# Fitting an antibody to an acidic, partly hydrophobic site on acyl carrier protein

This site on a Mycoplasmatota acyl carrier protein mixes acidic side chains with exposed hydrophobic ones across helices and loops. A binder has to cover the greasy surface while compensating any charges it shields from water. All structures and binding effects described here were computed predictions, not measurements.

Target sequence: MKKLIYDKLRSFTNKSFKDDDDIYSIGIDSLDFVELITDVEEKYKIEITDEELLKVKTVKDVVDLIESKLQK

Starting antibody Fv: VH: EVKLEESGGGLVQPGGSMKLSCVASGFTSSIYAINWVRQSPEKGLEWVAEIVFYGSGTVTYYAESVKGRFTISSDKSKRSVYLQMNNLRAEDTGIYFCSLYEEKFLYWGQGTLVTVSS VL: QAVVTQESALTTSPGETVTLTCRSSTGAVSSSNSVNWVQEKPDHLFTGLIGGTSNRFPGVPARFSGSLIGDKAALTITGAQTDDEAIYFCALPLFQGIVFGGGTKLTVL

Folding the sequences together gives this model.
């Protein structure tokens, strides 16, 4: 899961990043982000609310959010 | 052709409220954003708020300078986005633009003037 | 937060090639596929020129081109015209919102 999310994020930016980087600072825009979320929702049949999206601050938060949805 | 039309600006006293409207049309993507951007001589162009439309939902974001005072909302049936501005301050004075961000292109309306003055 | 920096003013002549640059404090501009260049003419008339870092808006003359050069985004006007005299803003859409440069006043003499 982490590798898939990282590969999608790398398709939006050529800037290096790691888990504790602020998602704001890695060179993606808001449409890139919601495109990732939409793709994951469709592929894994999960739903991520706008309230949950607003809590995302780091690259790790994106990974943790998606993994938490898959365990349910 | 993308078309953006802002309205609702005017003169308001400090502490007052105002609601801006944006009608947006002429685009086809299901993933897009509408931004409010303001221009002033002191700060130049300044992003204010964003509503992102994607699939089944929306998400909204605010500049720190307006968080808690401004609310962005939409009415899909009217192709409209709104900016409710409360507790206005002199530094909120500027020309407010509605801007569509779609497929990496940022489109601009004509702007509406907001003046916050005693 | 990222700070986007542009030249405050540039002067060119009709027929000359001029390049305007845009740099971010975080390097986000040089890694972006989202850079927009916007022209402002009197009275607060904003017209998009370049989106997606290098793609012209429909109807924008071919003399305008966008690119990445080193750590900067660049707007190049090949064969400047007198009516290209304007203020040019670099806009960087980010994860939340947009960061704007201060604008470059281009004078064509």
């Amino acid at each position: 899961m982490k590798k898939l999310i990282y590969d999608k994020l790398r398709s939006f930016t050529n800037k290096s990043f790691k888990d504790d980087d602020d998602i704001y600072s890695i060179g993606i825009d808001s449409l890139d982000f919601v495109e990732l979320i939409t793709d994951v929702e469709e592929k894994y049949k999960i739903e991520i609310t706008d309230e949950e999206l607003l809590k995302v601050k780091t690259v790790k938060d994106v990974v943790d959010l998606i993994e938490s949805k898959l365990q349910k | 052709e993308v078309k953006l039309e802002e309205s609702g600006g005017g003169l308001v006293q400090p502490g007052g409220s105002m609601k801006l409207s944006c009608v947006a049309s002429g685009f086809t993507s299901s993933i897009y954003a509408i931004n409010w951007v303001r221009q002033s001589p002191e700060k130049g162009l300044e992003w204010v708020a964003e509503i992102v439309f994607y699939g089944s939902g929306t998400v909204t974001y605010y500049a720190e300078s307006v968080k808690g005072r401004f609310t962005i909302s939409s009415d899909k049936s009217k192709r409209s986005v709104y900016l409710q501005m409360n507790n206005l301050r002199a530094e909120d004075t500027g020309i407010y633009f509605c801007s569509l961000y779609e497929e990496k292109f940022l489109y601009w309306g004509q702007g509406t003037l907001v003046t916050v003055s005693s | 937060q990222a700070v986007v920096t542009q030249e405050s003013a540039l002067t060119t002549s009709p027929g000359e090639t001029v390049t305007l640059t845009c740099r971010s404090s975080t390097g986000a501009v040089s890694s972006s596929n989202s850079v927009n260049w916007v022209q402002e003419k009197p009275d607060h008339l904003f017209t998009g020129l370049i989106g997606g870092t290098s793609n012209r808006f429909p109807g924008v003359p071919a003399r305008f081109s966008g690119s990445l050069i080193g750590d900067k985004a660049a707007l190049t006007i090949t064969g400047a015209q007198t009516d290209d005299e304007a203020i040019y803003f670099c806009a960087l859409p980010l994860f939340q919102g947009i960061v704007f440069g201060g604008g470059t006043k281009l004078t064509v003499l």

Numbering is sequential along each chain. Antibody residues are marked VH or VL; all others belong to the target. Each design was built on and compared with the baseline, the best design so far.

## Design 1: VH isoleucine 31 to alanine, threonine 58 to asparagine and lysine 104 to histidine; VL serine 34 to tyrosine

VH Ile31 lay against Leu31, VH Thr58 grazed Asp50, VH Lys104 formed salt bridges with Asp29 and Asp32, and VL Ser34 hydrogen-bonded to Asp29. The design ranked far lower. Both VH His104 and VL Tyr34 hydrogen-bonded to Asp32, and VH Ala31 met Val34. Losing the salt bridges was a plausible cause, though not isolated.

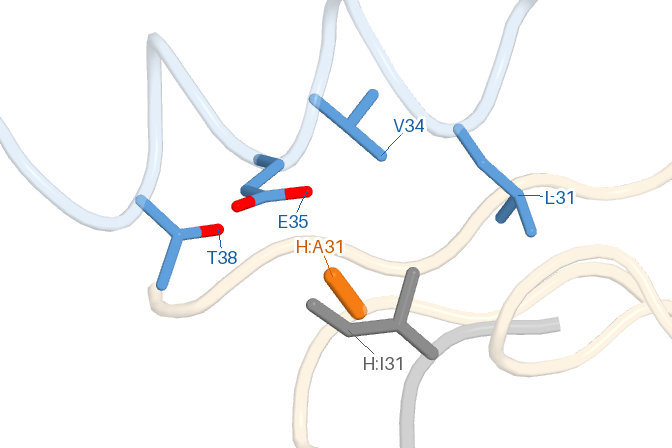
VH isoleucine 31 to alanine near Leu31 and Val34, with the old side chain gray, the new one orange and target residues blue. Here and below, any dashes link polar atoms that lie close in one sampled model; the description keeps to bonds found in a majority of the models.

## Design 2: VH tyrosine 54 to aspartate and lysine 104 to tyrosine; VL serine 31 to histidine and phenylalanine 95 to tyrosine

VH Tyr54 covered Val34 and Leu53, VH Lys104 paired with the aspartates, VL Ser31 brushed Asn14, and VL Phe95 nestled against Ile23, Tyr24 and Phe33. The calculation strongly disfavored this combination and found no reliable binding geometry. Removing a positive charge while adding a negative one may have suited this acidic surface poorly.

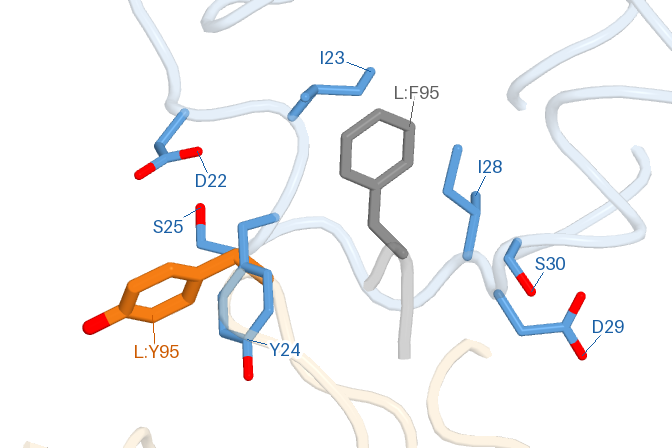
VL phenylalanine 95 to tyrosine, overlaid on the earlier pose near Ile23 and Tyr24.

## Design 3: VH glutamate 103 to histidine; VL serine 30 to threonine, asparagine 33 to aspartate and phenylalanine 95 to leucine

VH Glu103 skimmed Leu31, VL Ser30 skimmed Asn14, and VL Asn33 had no steady partner. VL Phe95 filled its hydrophobic patch, its backbone bonded to Ile28. The design outperformed the baseline in silico and replaced it.

VL Thr30 and Ser32 now hydrogen-bonded to Asn14, and VL Asp33 formed a salt bridge with Lys15. VL Leu95 kept the phenylalanine's contacts and added Asp29 and Ser30. Better packing, new polar contacts and the removal of an acid from VH could each have helped.

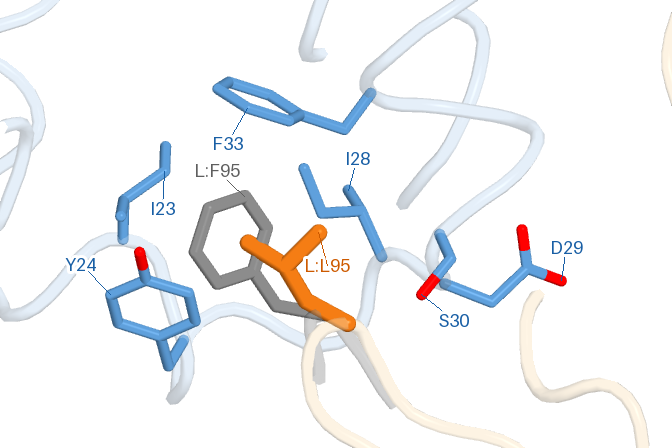
VL phenylalanine 95 to leucine among Ile23, Tyr24 and Phe33.

## Design 4: VL leucine 95 to tyrosine and glutamine 96 to tryptophan

Both original residues, in CDR-L3, touched Tyr24, with VL Leu95 also reaching Ile23 and Phe33. Predicted binding was essentially unchanged, so the baseline stayed. Both rings met Tyr24, and VL Tyr95 gained a backbone bond to Ser30 while VL Leu94 lost one. The added bulk apparently fitted without offering an advantage.

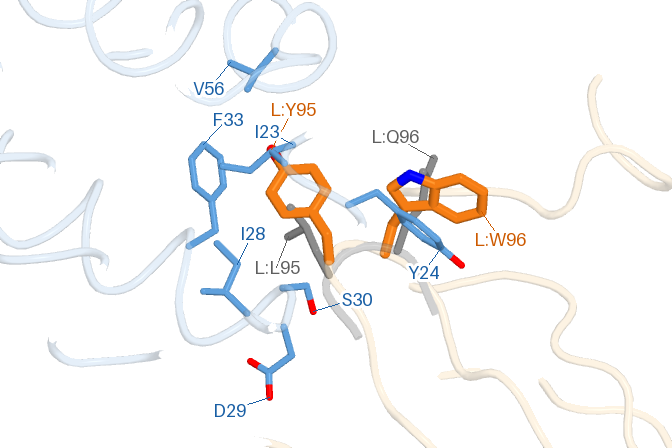
VL leucine 95 to tyrosine and glutamine 96 to tryptophan near Tyr24 and Phe33.

## Design 5: VH tyrosine 101 to serine

In CDR-H3, VH Tyr101 hydrogen-bonded to Asp29 and rested against it and Leu31. The change was predicted to weaken binding. Serine only grazed Leu31, probably being too short either to cover it or to bring a hydroxyl to Asp29.

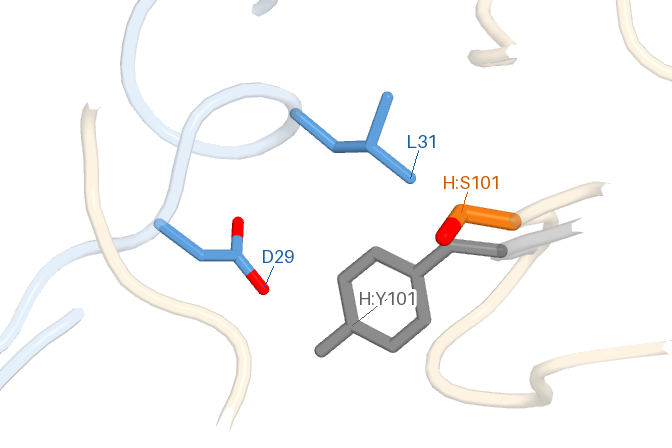
VH tyrosine 101 to serine beside Asp29 and Leu31.

## Design 6: VH alanine 33 to aspartate; VL proline 93 to threonine

VH Ala33 sat at the edge of Leu31, and VL Pro93 at the edge of Asp29. This pair underperformed badly in silico, yielding no dependable pose. A charge beside leucine could have been costly, as could freeing a loop that proline had restrained.

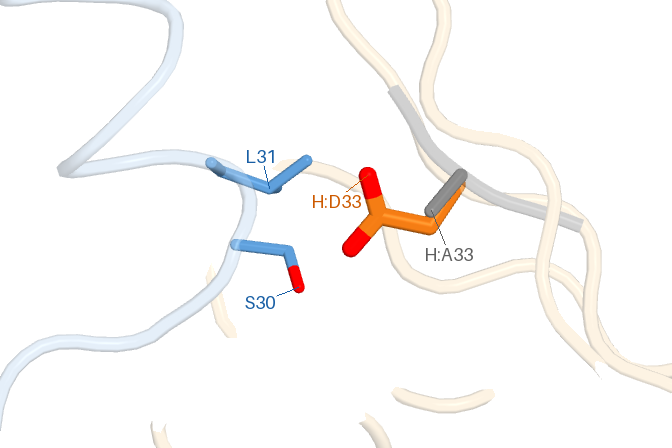
VH alanine 33 to aspartate, overlaid on the earlier pose near Ser30 and Leu31.

## Design 7: VH glycine 57 to serine; VL valine 29 to isoleucine

Neither residue, in CDR-H2 and CDR-L1 respectively, made steady target contact. The design ranked higher and became the baseline. The replacements made no steady contact either, leaving the gain unexplained.

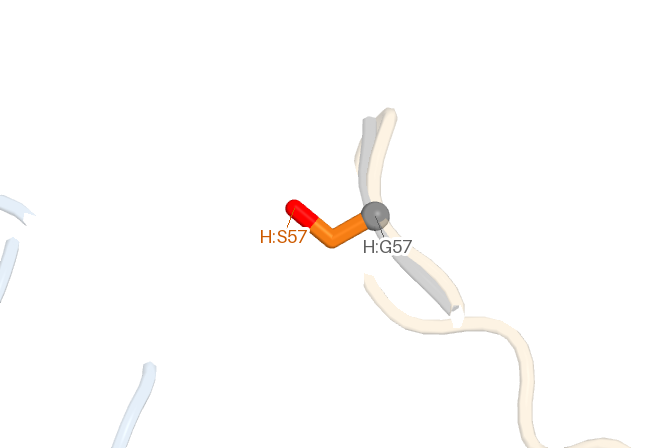
VH glycine 57 to serine, with no target residue close enough to draw.

## Design 8: VH isoleucine 31 to proline, glutamate 50 to valine and tyrosine 54 to asparagine; VL alanine 28 to threonine

VH Ile31 touched Leu31 and Glu35, VH Glu50 hydrogen-bonded to Ser30, VH Tyr54 covered Val34, and VL Ala28 brushed Lys15. Binding was predicted to weaken greatly. VH Asn54 gained a hydrogen bond to Thr38, but VH Val50 could not bond to Ser30, and VH Val59 left Asp50 and Leu54. These losses probably outweighed the gain.

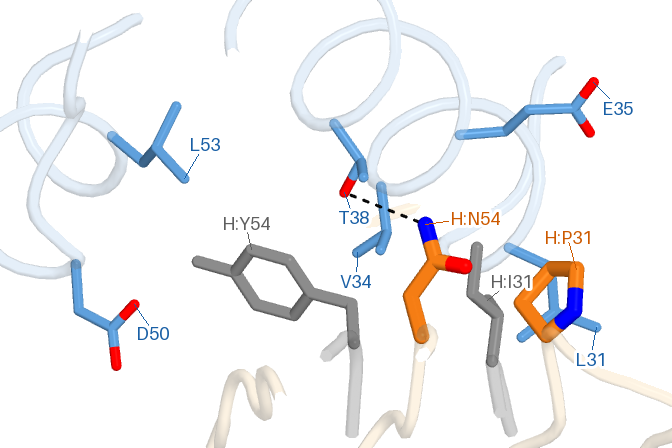
VH tyrosine 54 to asparagine and isoleucine 31 to proline near Leu31, Val34 and Thr38.

## Design 9: VL glutamine 96 to glycine

VL Gln96 leaned on Tyr24 and bonded to Ser30 through its backbone. The calculation favored the change, which was carried into the baseline. Glycine kept the backbone bond, and the framework residue VH Tyr61 now reached Tyr24. Glycine may have let the loop settle differently; simple crowding seemed less likely, since tryptophan had been tolerated in design 4.

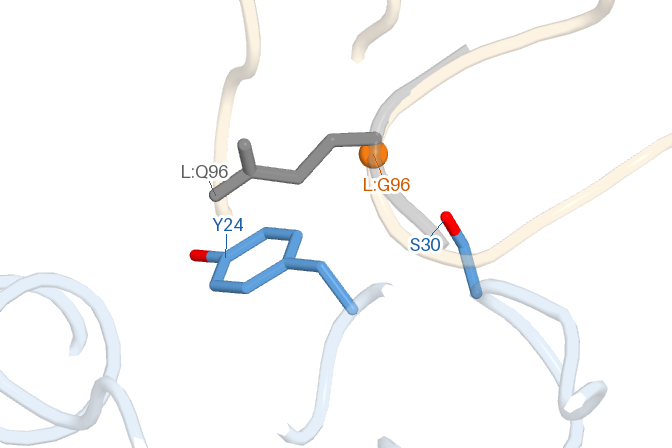
VL glutamine 96 to glycine near Tyr24 and Ser30.

## Design 10: VH isoleucine 31 to arginine and tyrosine 54 to asparagine

VH Ile31 spanned Leu31 and Glu35, while VH Tyr54 lay on Val34. The design ranked lower. Arginine formed a salt bridge with Glu35 and asparagine bonded to Thr38, but VH position 31 lost Leu31, VH Val59 again left Asp50 and Leu54, and VH Tyr61 left Tyr24. Exposed polar bonds seemed poor compensation for that packing.

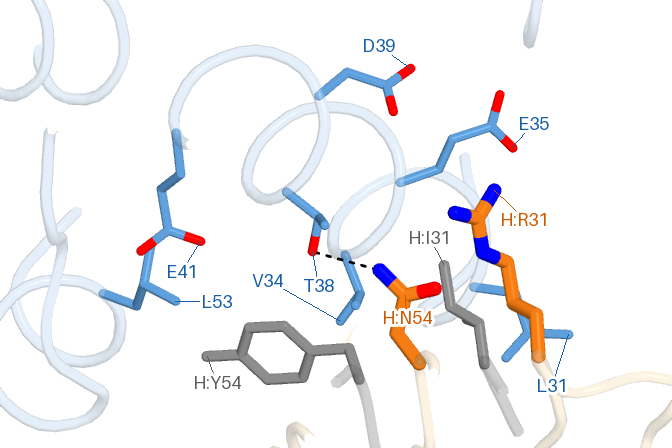
VH isoleucine 31 to arginine and tyrosine 54 to asparagine near Glu35 and Thr38.

## Design 11: VL serine 32 to alanine and leucine 94 to phenylalanine

VL Ser32 touched Thr13 and hydrogen-bonded to Asn14, and the VL Leu94 backbone bonded to Ser30. The calculation disfavored the pair. Alanine, lacking a hydroxyl, retained only Thr13, and phenylalanine lost the bond to the Ser30 backbone. Either loss could have been responsible.

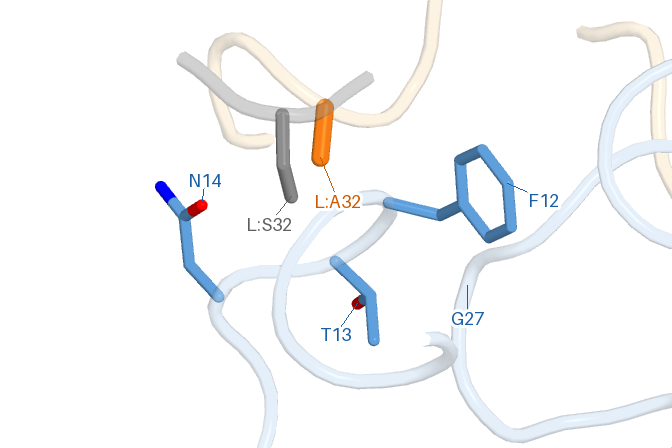
VL serine 32 to alanine beside Thr13 and Asn14.

## Design 12: VH threonine 58 to leucine

VH Thr58 made only glancing contact with Asp50. The design ranked about level and was not kept. Leucine was equally peripheral, presumably finding no surface to bury.

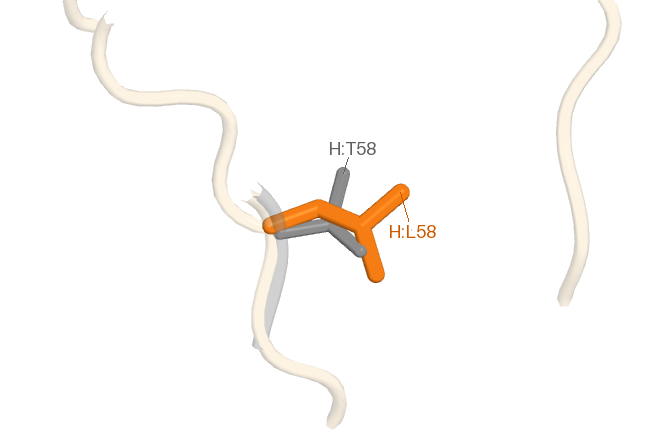
VH threonine 58 to leucine, with no target residue within drawing range.

## Design 13: VH tyrosine 32 to phenylalanine

VH Tyr32, in CDR-H1, just reached Leu31. The calculation had no clear preference, and the baseline stood. Phenylalanine made the same marginal contact, suggesting that the hydroxyl contributed little.

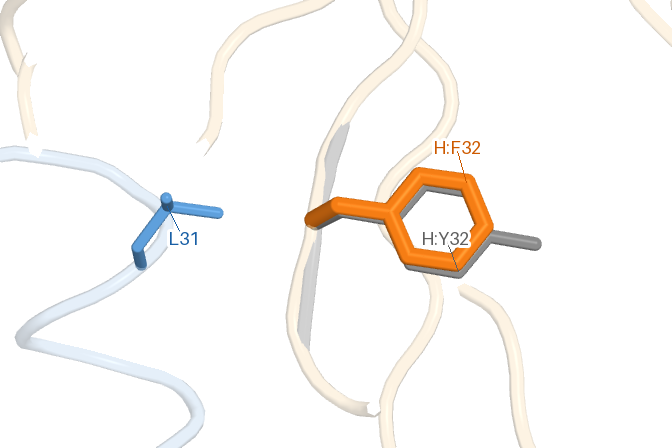
VH tyrosine 32 to phenylalanine near Leu31.

## Design 14: VH valine 52 to isoleucine; VL leucine 95 to phenylalanine

VH Val52 met Val34, and VL Leu95 touched Ile23, Tyr24, Phe33 and the stretch from Ile28 to Ser30. The design underperformed in silico. Isoleucine added contact with Ser30, but phenylalanine gave up the packing along that stretch, and VH Tyr61 lost Tyr24. Leucine may have fitted more closely, although the changes were not tested separately.

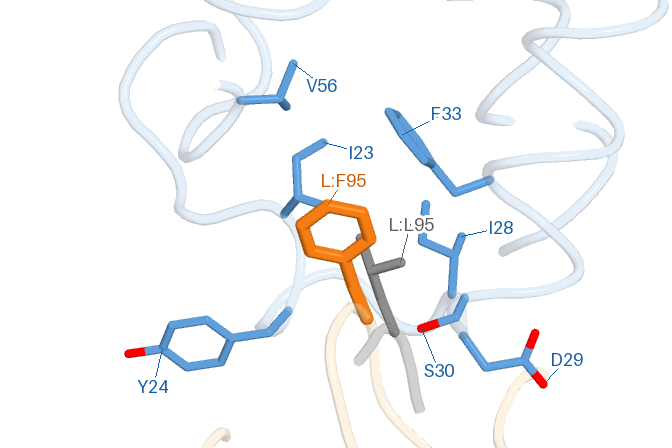
VL leucine 95 to phenylalanine among Ile23, Tyr24, Ile28 and Phe33.

## Design 15: VH tyrosine 32 to phenylalanine, alanine 33 to glycine, tyrosine 54 to histidine and tyrosine 101 to tryptophan

VH Tyr32 and Ala33 bordered Leu31, VH Tyr54 covered Val34, and VH Tyr101 engaged Asp29 and Leu31. The design ranked much lower. The pose shifted, and VL Leu94 lost its bonds to Ser30. Histidine bonded to Thr38, while tryptophan kept its packing but not the hydrogen bond to Asp29. The change at VH position 32, neutral alone, was the least likely cause.

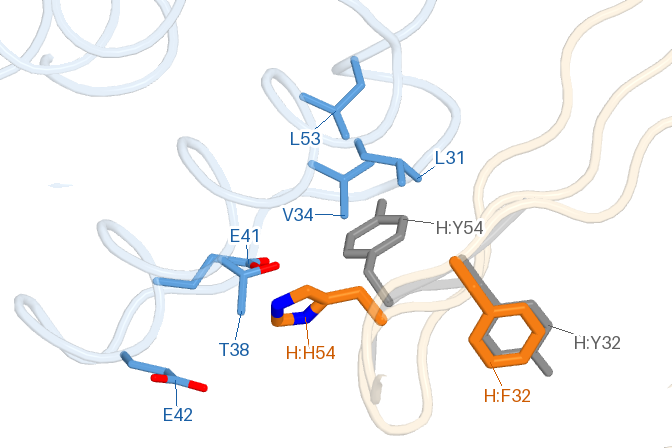
VH tyrosine 54 to histidine and tyrosine 32 to phenylalanine near Leu31, Val34 and Thr38.

## Design 16: VH tyrosine 54 to isoleucine

VH Tyr54 rested its ring on the helix at Val34. This change was predicted to weaken binding. Isoleucine still touched Val34, so the contacts did not explain the drop; a broad ring may simply have covered the helix better.

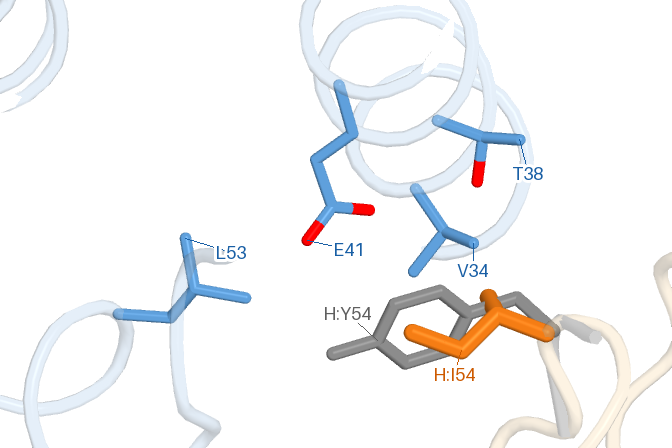
VH tyrosine 54 to isoleucine near Val34, Thr38 and Leu53.

## The final design

Design 9 was the best overall, combining the changes of designs 3, 7 and 9. It ranked far higher than the start, with a confidently predicted interface, although the salt bridge to Lys15 was not among its final contacts.

Final sequence: VH: EVKLEESGGGLVQPGGSMKLSCVASGFTSSIYAINWVRQSPEKGLEWVAEIVFYGSSTVTYYAESVKGRFTISSDKSKRSVYLQMNNLRAEDTGIYFCSLYEHKFLYWGQGTLVTVSS VL: QAVVTQESALTTSPGETVTLTCRSSTGAITSSDSVNWVQEKPDHLFTGLIGGTSNRFPGVPARFSGSLIGDKAALTITGAQTDDEAIYFCALPLLGGIVFGGGTKLTVL

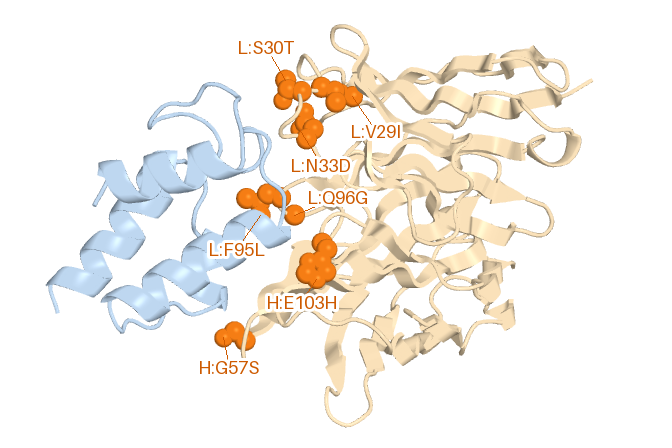
The final complex, with the target pale blue, the antibody pale orange and changed side chains as orange spheres.

## What this target wants from a binder

Around Asp29, Ser30 and Asp32, the predictions favored a charged and hydrogen-bonding set of partners: VH Lys104 for the aspartates, VH Tyr101 bonding to Asp29 while covering Leu31, and VH Glu50 for Ser30. Only the tyrosine was tested alone.

For the patch at Ile23, Tyr24 and Phe33, they favored hydrophobic leucine at VL 95, with glycine at VL 96 and the CDR-L3 backbone bonded to Ile28 and Ser30. The best design also offered Asn14 small hydroxyl side chains at VL 30 to 32, and covered Leu31, Val34 and Leu54 with VH Ile31, Val52, Tyr54, Val59 and Tyr61.

The predictions argued against shortening VH Tyr101 or replacing VH Tyr54. They also disfavored combinations that removed VH Lys104, placed aspartate against hydrophobic surface, or traded packing for exposed polar bonds.